Engineer: The target is a bacterial DUF5615 domain-containing protein, and the site mixes greasy side chains with charged and polar ones across helices and a strand. How does an antibody Fv cover the first kind without stranding the second? Here are the sequences, numbered sequentially along each chain.

Target: MSRIFICLYLDEDVNVLVADLLHARGFDVITTRDAGQLHATDAEQLAYAISQARTLVTHNRTDFEELIQKYFDLGQTHYGVIFAVRRSPQEIAQRLLAILNQITSDEMQNQVRYI

Starting Fv: VH: EVQLLESGGGLVQPGGSLRLSCAASGFTFSKKVMSWVRQAPGKGLEWVSAISGRGINTYYADSVKGRFTISRDNSKNTLYLQMNSLRAEDTAVYYCARARSIFSWAFDLWGRGTLVTVSS VL: QSVLTQPPSVSAAPGQKVTISCSGSSSNIGGSLVSWYQQLPGTAPKLLIYDNDKRASGIPDRFSGSKSGTSATLGITGLQTGDEADYYCGTLDFSLNAYVFGGGTKLTVL

Predicted structure:
Amino acid sequence: MSRIFICLYLDEDVNVLVADLLHARGFDVITTRDAGQLHATDAEQLAYAISQARTLVTHNRTDFEELIQKYFDLGQTHYGVIFAVRRSPQEIAQRLLAILNQITSDEMQNQVRYI
Amino acid sequence: EVQLLESGGGLVQPGGSLRLSCAASGFTFSKKVMSWVRQAPGKGLEWVSAISGRGINTYYADSVKGRFTISRDNSKNTLYLQMNSLRAEDTAVYYCARARSIFSWAFDLWGRGTLVTVSS
Amino acid sequence: QSVLTQPPSVSAAPGQKVTISCSGSSSNIGGSLVSWYQQLPGTAPKLLIYDNDKRASGIPDRFSGSKSGTSATLGITGLQTGDEADYYCGTLDFSLNAYVFGGGTKLTVL
Repeated sequence: MSRIFICLYLDEDVNVLVADLLHARGFDVITTRDAGQLHATDAEQLAYAISQARTLVTHNRTDFEELIQKYFDLGQTHYGVIFAVRRSPQEIAQRLLAILNQITSDEMQNQVRYI
Repeated sequence: EVQLLESGGGLVQPGGSLRLSCAASGFTFSKKVMSWVRQAPGKGLEWVSAISGRGINTYYADSVKGRFTISRDNSKNTLYLQMNSLRAEDTAVYYCARARSIFSWAFDLWGRGTLVTVSS
Repeated sequence: QSVLTQPPSVSAAPGQKVTISCSGSSSNIGGSLVSWYQQLPGTAPKLLIYDNDKRASGIPDRFSGSKSGTSATLGITGLQTGDEADYYCGTLDFSLNAYVFGGGTKLTVL
């Protein structure tokens, strides 16, 4: 299955206003709350994003880098991870839009970005 | 002693082949992304190729795709670069380099380099 | 032409400060972690800065790095004659699926 546009999955620590701002621009974004994953571990969060072919957005660089390292070591596919520095929801959304407007879903596969 | 040591450079004619080796010691070689970086005389650094710790993923600069093959033998702690269809523009010092992590490829360990000259 | 653009040269007197810029795009500096390398004449490169602003082991704190948008900057204070070298920025470019270096900057200490 090929998607042109990146679909996002926002970790529970990412302000839900980011999702609202991206929805206003027509992008497909779900939150941990929308997915019923509020008590999931980081490994379960990443597995869920992968099951939905979604790019994970998170503030938790250390824990998710460890998980991504394992996927890389085993040659396993993921649909990308974006590590965001804690910023206002508007700044995070602006930085995400720069990616969403320039990079296709296929191009984001197995990629890691830092904003 | 943490080190990388390249070998196998030399003079070769255009269209020829050459195999470079890089012996690693002092760290867990199999867990590190390894890379070749070259530098033509009087020029800047040019990244050439990289390979994941288990060898599953390989990466090449467009300038060398289809001509160069990166490989590794983790039982011998050795990185290789097979260079085929060599051209004059491949003349450079070739460095073996270790990436600090898979996330940034900050090259924190470099060999002394080995010279490859492609000339008629 | 390099994917990452650096000035070809910079110069300053001993004891002074200099900055070296590295300009890229959203596919490299804008979304990846930047490194800086020093290459003294006749030697292999050495890592100075990784992850945008972290000093490599043994690098004095007069070397610093920063990143803003699609640009990165190496700062060197208290310049010494031993700092004369070529300096390169580098980062992953995920559009090219490759590592890229800047074209290099020759620092002259006068």

Analyst: All structures and binding effects here come from a model's predictions, with no assay behind them. At the start, the heavy chain gathers around the target's helical Phe72 and reaches Ile68 and Val112. The light chain lies along target Gln111, Arg113 and Tyr114, and its Asp51 forms a salt bridge with target Arg61.

Engineer: What does heavy-chain Y59R+F103N with light-chain L33E do?

Analyst: It underperforms badly in silico. In the parent, heavy-chain Tyr59 grazes target Phe72, heavy-chain Phe103 rests against Glu65, Ile68 and Val112, and light-chain Leu33 against Tyr114. The variant has no reliable pose, plausibly because polar groups replace nonpolar packing.

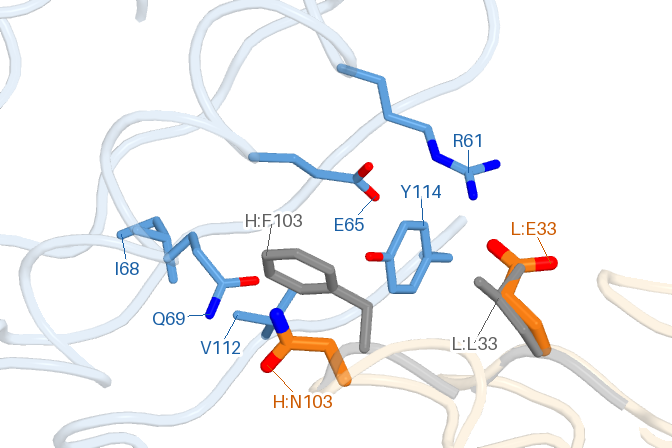
Heavy-chain F103N and light-chain L33E on the parent's pose near target Ile68, Val112 and Tyr114, with old side chains gray, new ones orange and target residues blue. In every panel, a dashed line is a polar contact in that particular model; only those that persist from model to model count as bonds in the text.

Engineer: And heavy-chain I56V with light-chain N97R?

Analyst: Predicted binding is essentially unchanged. Heavy-chain Ile56 only skims the target's Asp73 to Gly75, and light-chain Asn97 its Gln111. Neither replacement makes a lasting contact, so the parent stays.

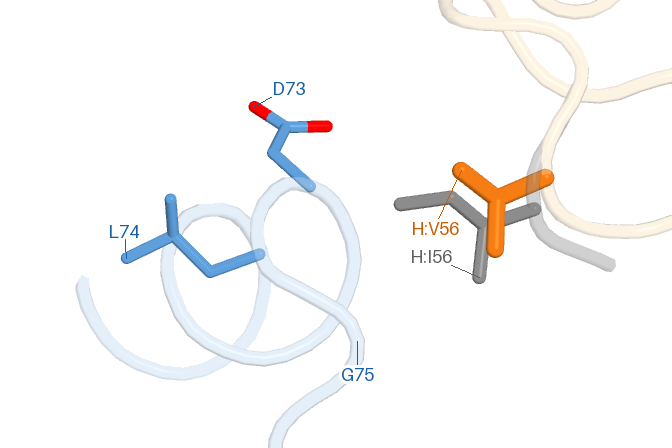
Heavy-chain I56V beside target Asp73, Leu74 and Gly75.

Engineer: How does heavy-chain V33I with light-chain S26K+L33P fare?

Analyst: It is predicted to weaken binding sharply. Heavy-chain Val33 sits against target Phe72, while light-chain Ser26 hydrogen-bonds to Gln102 and, through backbone, to Arg113. Lysine may be repelled by that arginine, and proline may distort the loop facing Tyr114, but no dependable pose emerges to show either.

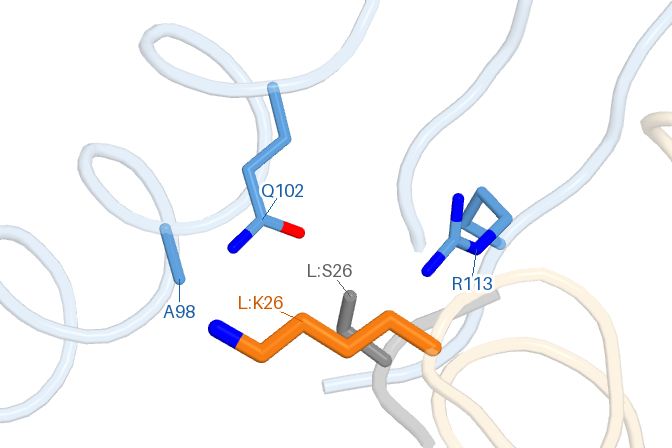
Light-chain S26K near target Gln102 and Arg113.

Engineer: What about heavy-chain I102Q+F103M with light-chain S32T?

Analyst: This underperforms by a wide margin in silico. Heavy-chain Ile102, in CDR-H3 beside Phe103, covers target Gln69 and Phe72, while light-chain Ser32 brushes Tyr114. The variant's placement is uncertain; flexible glutamine and methionine may fit the helix less snugly than a branched chain and a ring.

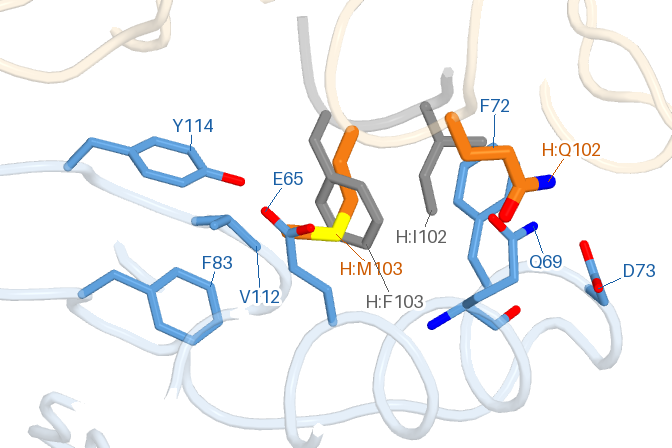
Heavy-chain I102Q+F103M on the parent's pose near target Gln69, Phe72 and Val112.

Engineer: And light-chain L33F+F94S?

Analyst: Predicted binding weakens greatly, and the model cannot settle on a pose. Light-chain Phe94 in CDR-L3 spans target Ile103, Gln111 and Arg113, a surface serine is probably too small to cover. A ring replacing light-chain Leu33 might also crowd target Tyr114.

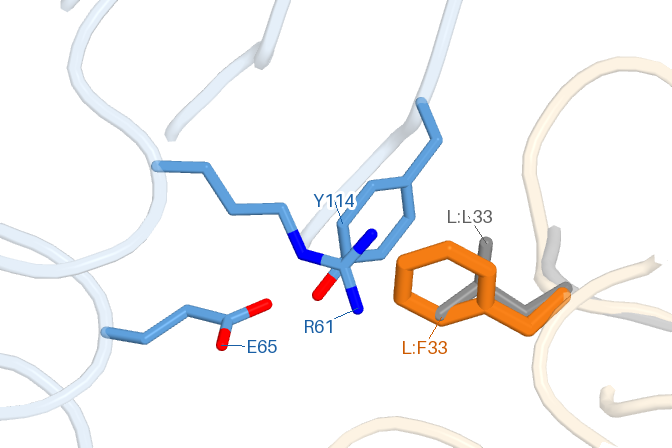
Light-chain L33F on the parent's pose near target Arg61 and Tyr114.

Engineer: What comes of heavy-chain S52M+I56T with light-chain F94R?

Analyst: It heavily underperforms in silico, with no trustworthy pose. Methionine adds bulk where heavy-chain Ser52 meets target Phe72, and threonine alters a marginal loop contact. Light-chain Arg94 would bring positive charge near the target's Ile103 and Arg113, which seems a poor match.

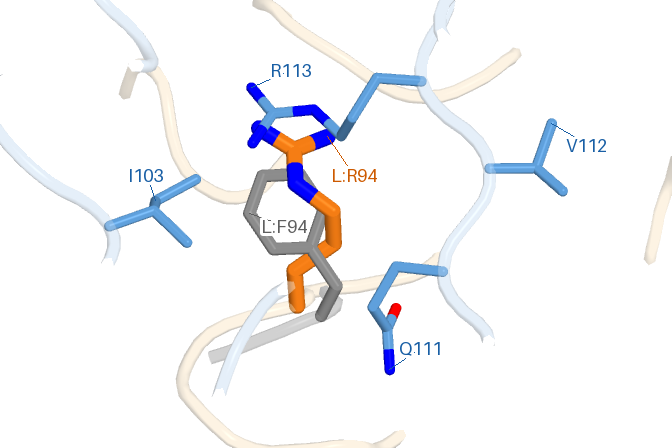
Light-chain F94R on the parent's pose near target Ile103, Gln111 and Arg113.

Engineer: How about heavy-chain Y59W with light-chain S26N+S32I?

Analyst: A large weakening of binding is predicted. Two light touches, heavy-chain Tyr59 on target Phe72 and light-chain Ser32 on Tyr114, become bulkier, and light-chain Ser26 loses its hydroxyl near Gln102. Without a credible pose, the contacts cannot identify the cause.

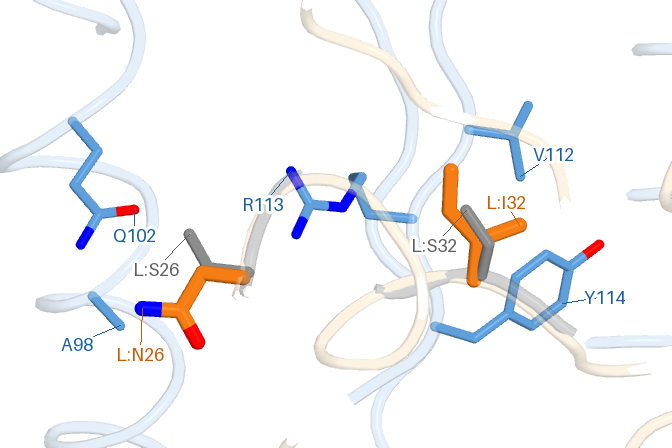
Light-chain S26N+S32I on the parent's pose near target Gln102, Arg113 and Tyr114.

Engineer: And light-chain G31E+L33V?

Analyst: The pair underperforms severely in silico and yields no firm pose. Light-chain Gly31 uses its backbone to hydrogen-bond with target Arg113 and the backbone of Tyr114. A side chain could disturb that close approach, and valine may not reach Tyr114 as leucine does.

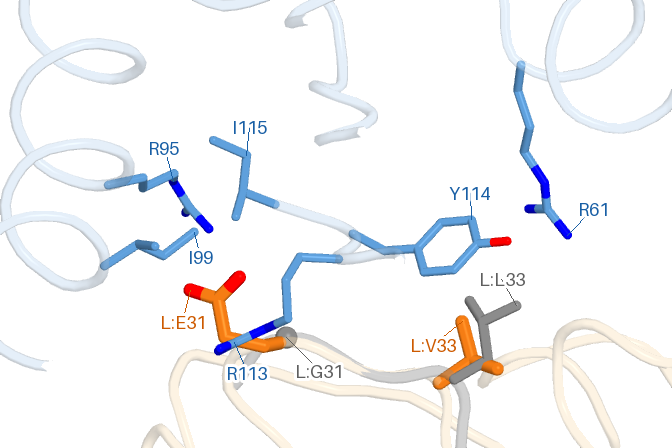
Light-chain G31E+L33V on the parent's pose near target Arg113 and Tyr114.

Engineer: What does heavy-chain N57Q+Y59F with light-chain S26T give?

Analyst: It is predicted to strengthen binding and becomes the parent. Heavy-chain Asn57 hardly reached target Phe72; the longer Gln57 hydrogen-bonds to its backbone and lies against it and Gly75. Heavy-chain Phe59 now leans on Phe72 too, and Ile56 on target Leu74. Light-chain Thr26 keeps serine's hydrogen bonds, though Gly31 loses its bond to target Arg113. Fuller enclosure of Phe72 may explain the gain, but no edit is isolated.

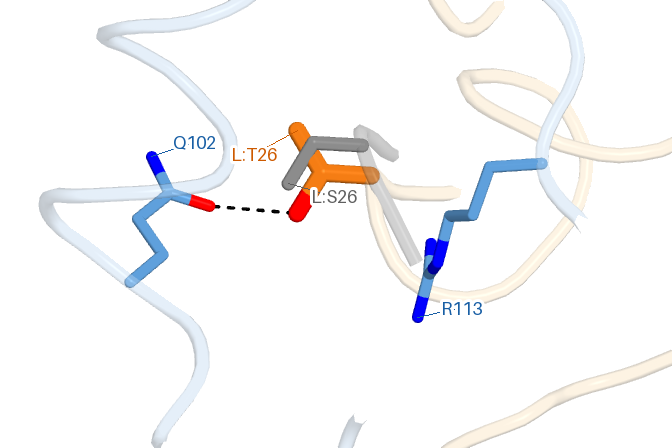
Light-chain S26T beside target Gln102 and Arg113.

Engineer: From there, what about light-chain G31A+L33V?

Analyst: Binding is predicted to weaken drastically, with no convincing pose. Both positions contact target Tyr114 in the parent. Even a methyl may be too much at light-chain 31, but both Gly31 variants so far include L33V, so the shorter valine could equally be responsible.

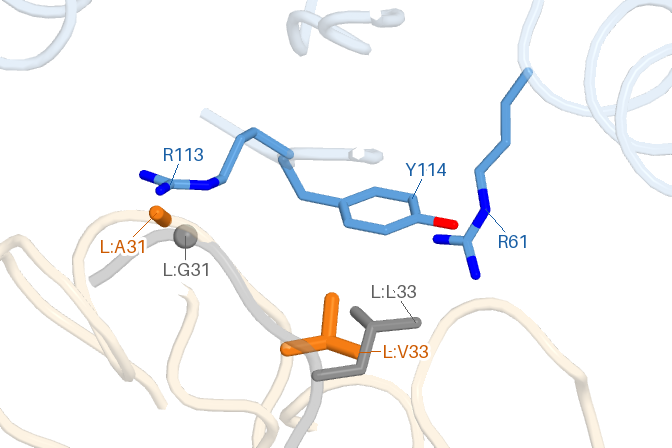
Light-chain G31A+L33V near target Arg113 and Tyr114.

Engineer: And light-chain N97R alone?

Analyst: It outperforms the parent in silico and is carried forward. Where asparagine grazed target Gln111, arginine hydrogen-bonds to the backbone of Asp106 and Gln109. Its long reach and multiple donors probably suit the carbonyls at this helix end. The same edit made no lasting contact alongside heavy-chain I56V in the starting design, so its benefit appears to depend on context.

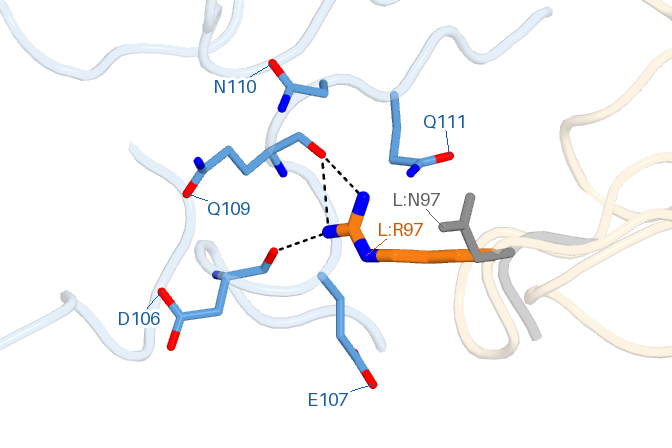
Light-chain N97R near target Asp106, Gln109 and Gln111.

Engineer: How does heavy-chain I102V with light-chain T26Y+R97K compare?

Analyst: It comes out level in silico, so the parent stays. Heavy-chain Val102 keeps target Gln69 and Phe72 but loses Ile68, which isoleucine now reaches, and heavy-chain Phe103 picks up Gln69. Light-chain Tyr26 trades the hydrogen bond to target Gln102 for packing on Gln102 and Ile103, while Lys97 loses arginine's bonds. Gains and losses may cancel.

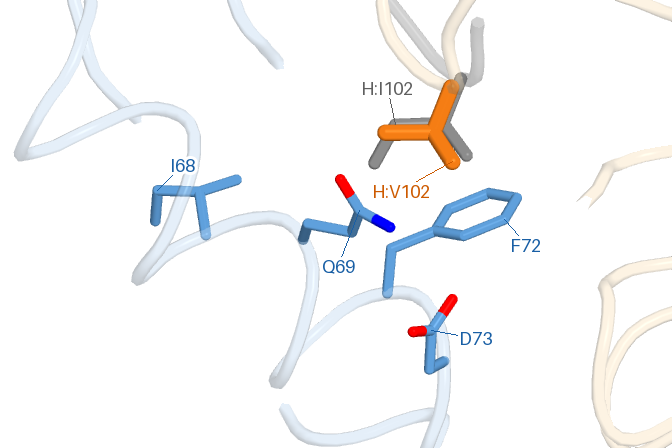
Heavy-chain I102V near target Ile68, Gln69 and Phe72.

Engineer: And heavy-chain S52Y+I102M with light-chain G31D?

Analyst: It underperforms markedly in silico. Light-chain Asp31 keeps the backbone bond to target Tyr114 and adds a salt bridge to Arg113, but the pose shifts. Heavy-chain Tyr52 and Met102 still touch target Phe72, and Phe103 gains Tyr114. However, heavy-chain Met102 misses Ile68, Val33 leaves Phe72, Ile56 leaves Leu74, and Gln57 loses its hydrogen bond. The salt bridge apparently cannot pay for that disruption.

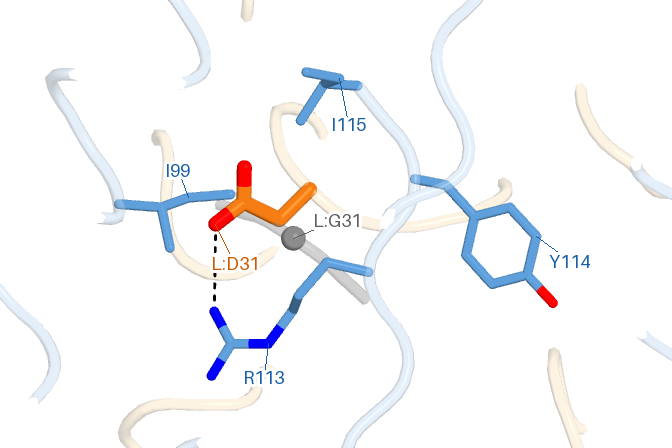
Light-chain G31D beside target Arg113 and Tyr114.

Engineer: What happens with light-chain S27V+F94L?

Analyst: It is predicted to strengthen binding greatly and becomes the parent. Light-chain Ser27 only skirted target Arg113, whereas Val27 makes a backbone hydrogen bond to it. Leu94 keeps the ring's contacts with target Ile103, Glu107, Gln111 and Arg113. Light-chain Thr26 also gains Ile103, and Ser32 hydrogen-bonds to Arg113. Together, the edits may let CDR-L1 settle closer.

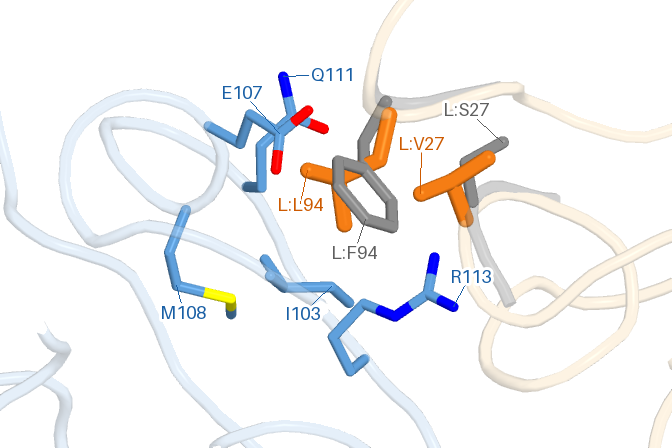
Light-chain S27V+F94L near target Ile103, Gln111 and Arg113.

Engineer: And heavy-chain F103Y?

Analyst: That single edit underperforms by a large margin in silico. Tyrosine keeps target Ile68 and Val112 but loses Glu65. Heavy-chain Ile102 also loses Ile68, and light-chain Ser32 its bond to Arg113. The added hydroxyl probably fits poorly in this largely nonpolar spot, unsettling both chains.

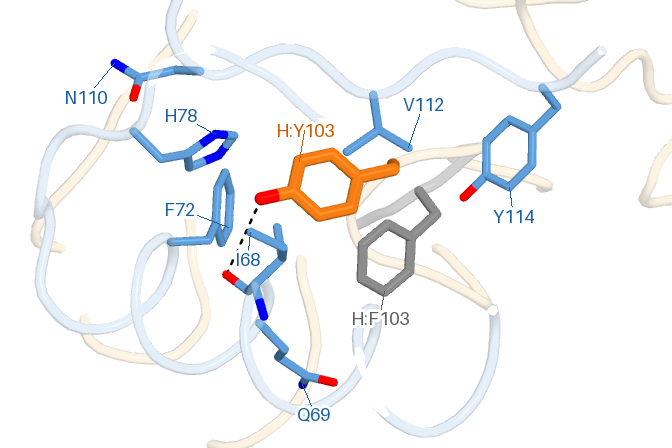
Heavy-chain F103Y near target Ile68, Val112 and Tyr114.

Engineer: What about heavy-chain I102L+F103K with light-chain N28S?

Analyst: Predicted binding is far weaker, and the pose is unresolved. Leucine reshapes the contact with target Ile68, Gln69 and Phe72, while light-chain Asn28 had only brushed Arg113. Lysine replaces a ring with a charge beside target Ile68 and Val112, a likely cost despite nearby Glu65.

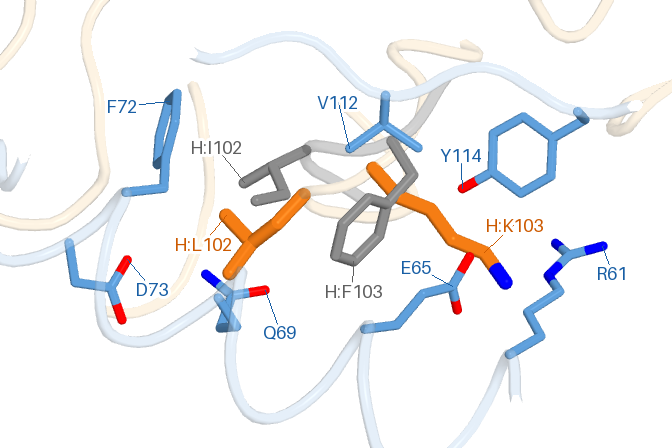
Heavy-chain I102L+F103K on the parent's pose near target Glu65, Phe72 and Val112.

Engineer: Which design is best overall?

Analyst: The one carrying heavy-chain N57Q+Y59F and light-chain S26T+S27V+F94L+N97R. It far outperforms the start in silico, with a confidently predicted interface.

Its sequence: VH: EVQLLESGGGLVQPGGSLRLSCAASGFTFSKKVMSWVRQAPGKGLEWVSAISGRGIQTFYADSVKGRFTISRDNSKNTLYLQMNSLRAEDTAVYYCARARSIFSWAFDLWGRGTLVTVSS VL: QSVLTQPPSVSAAPGQKVTISCSGSTVNIGGSLVSWYQQLPGTAPKLLIYDNDKRASGIPDRFSGSKSGTSATLGITGLQTGDEADYYCGTLDLSLRAYVFGGGTKLTVL

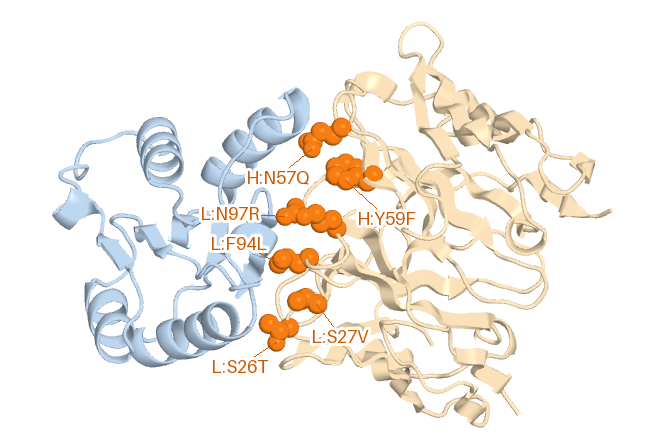
The whole final complex, with the target pale blue, the binder pale orange and side chains that differ from the start as orange spheres.

Engineer: So what does this target want from a binder?

Analyst: The predictions favor enclosing target Phe72 with heavy-chain Val33, a small Ser52, Phe59, a branched residue at 102, and Gln57 reaching its backbone. Heavy-chain 103 favors phenylalanine against target Ile68 and Val112.

On the light chain, they favor hydrogen bonds from Thr26, Val27 and Ser32 to target Arg113, with Gly31 and Leu33 against Tyr114 and Asp51 pairing with Arg61. Position 94 suits a hydrophobic side chain such as leucine over target Ile103, and 97 an arginine reaching the backbone of Asp106 and Gln109.

They disfavor even an added hydroxyl at heavy-chain 103. Bulk at heavy-chain 52, polar residues at light-chain 94 and replacements for light-chain Gly31 or Leu33 also look worth avoiding, though those appear only in combined edits.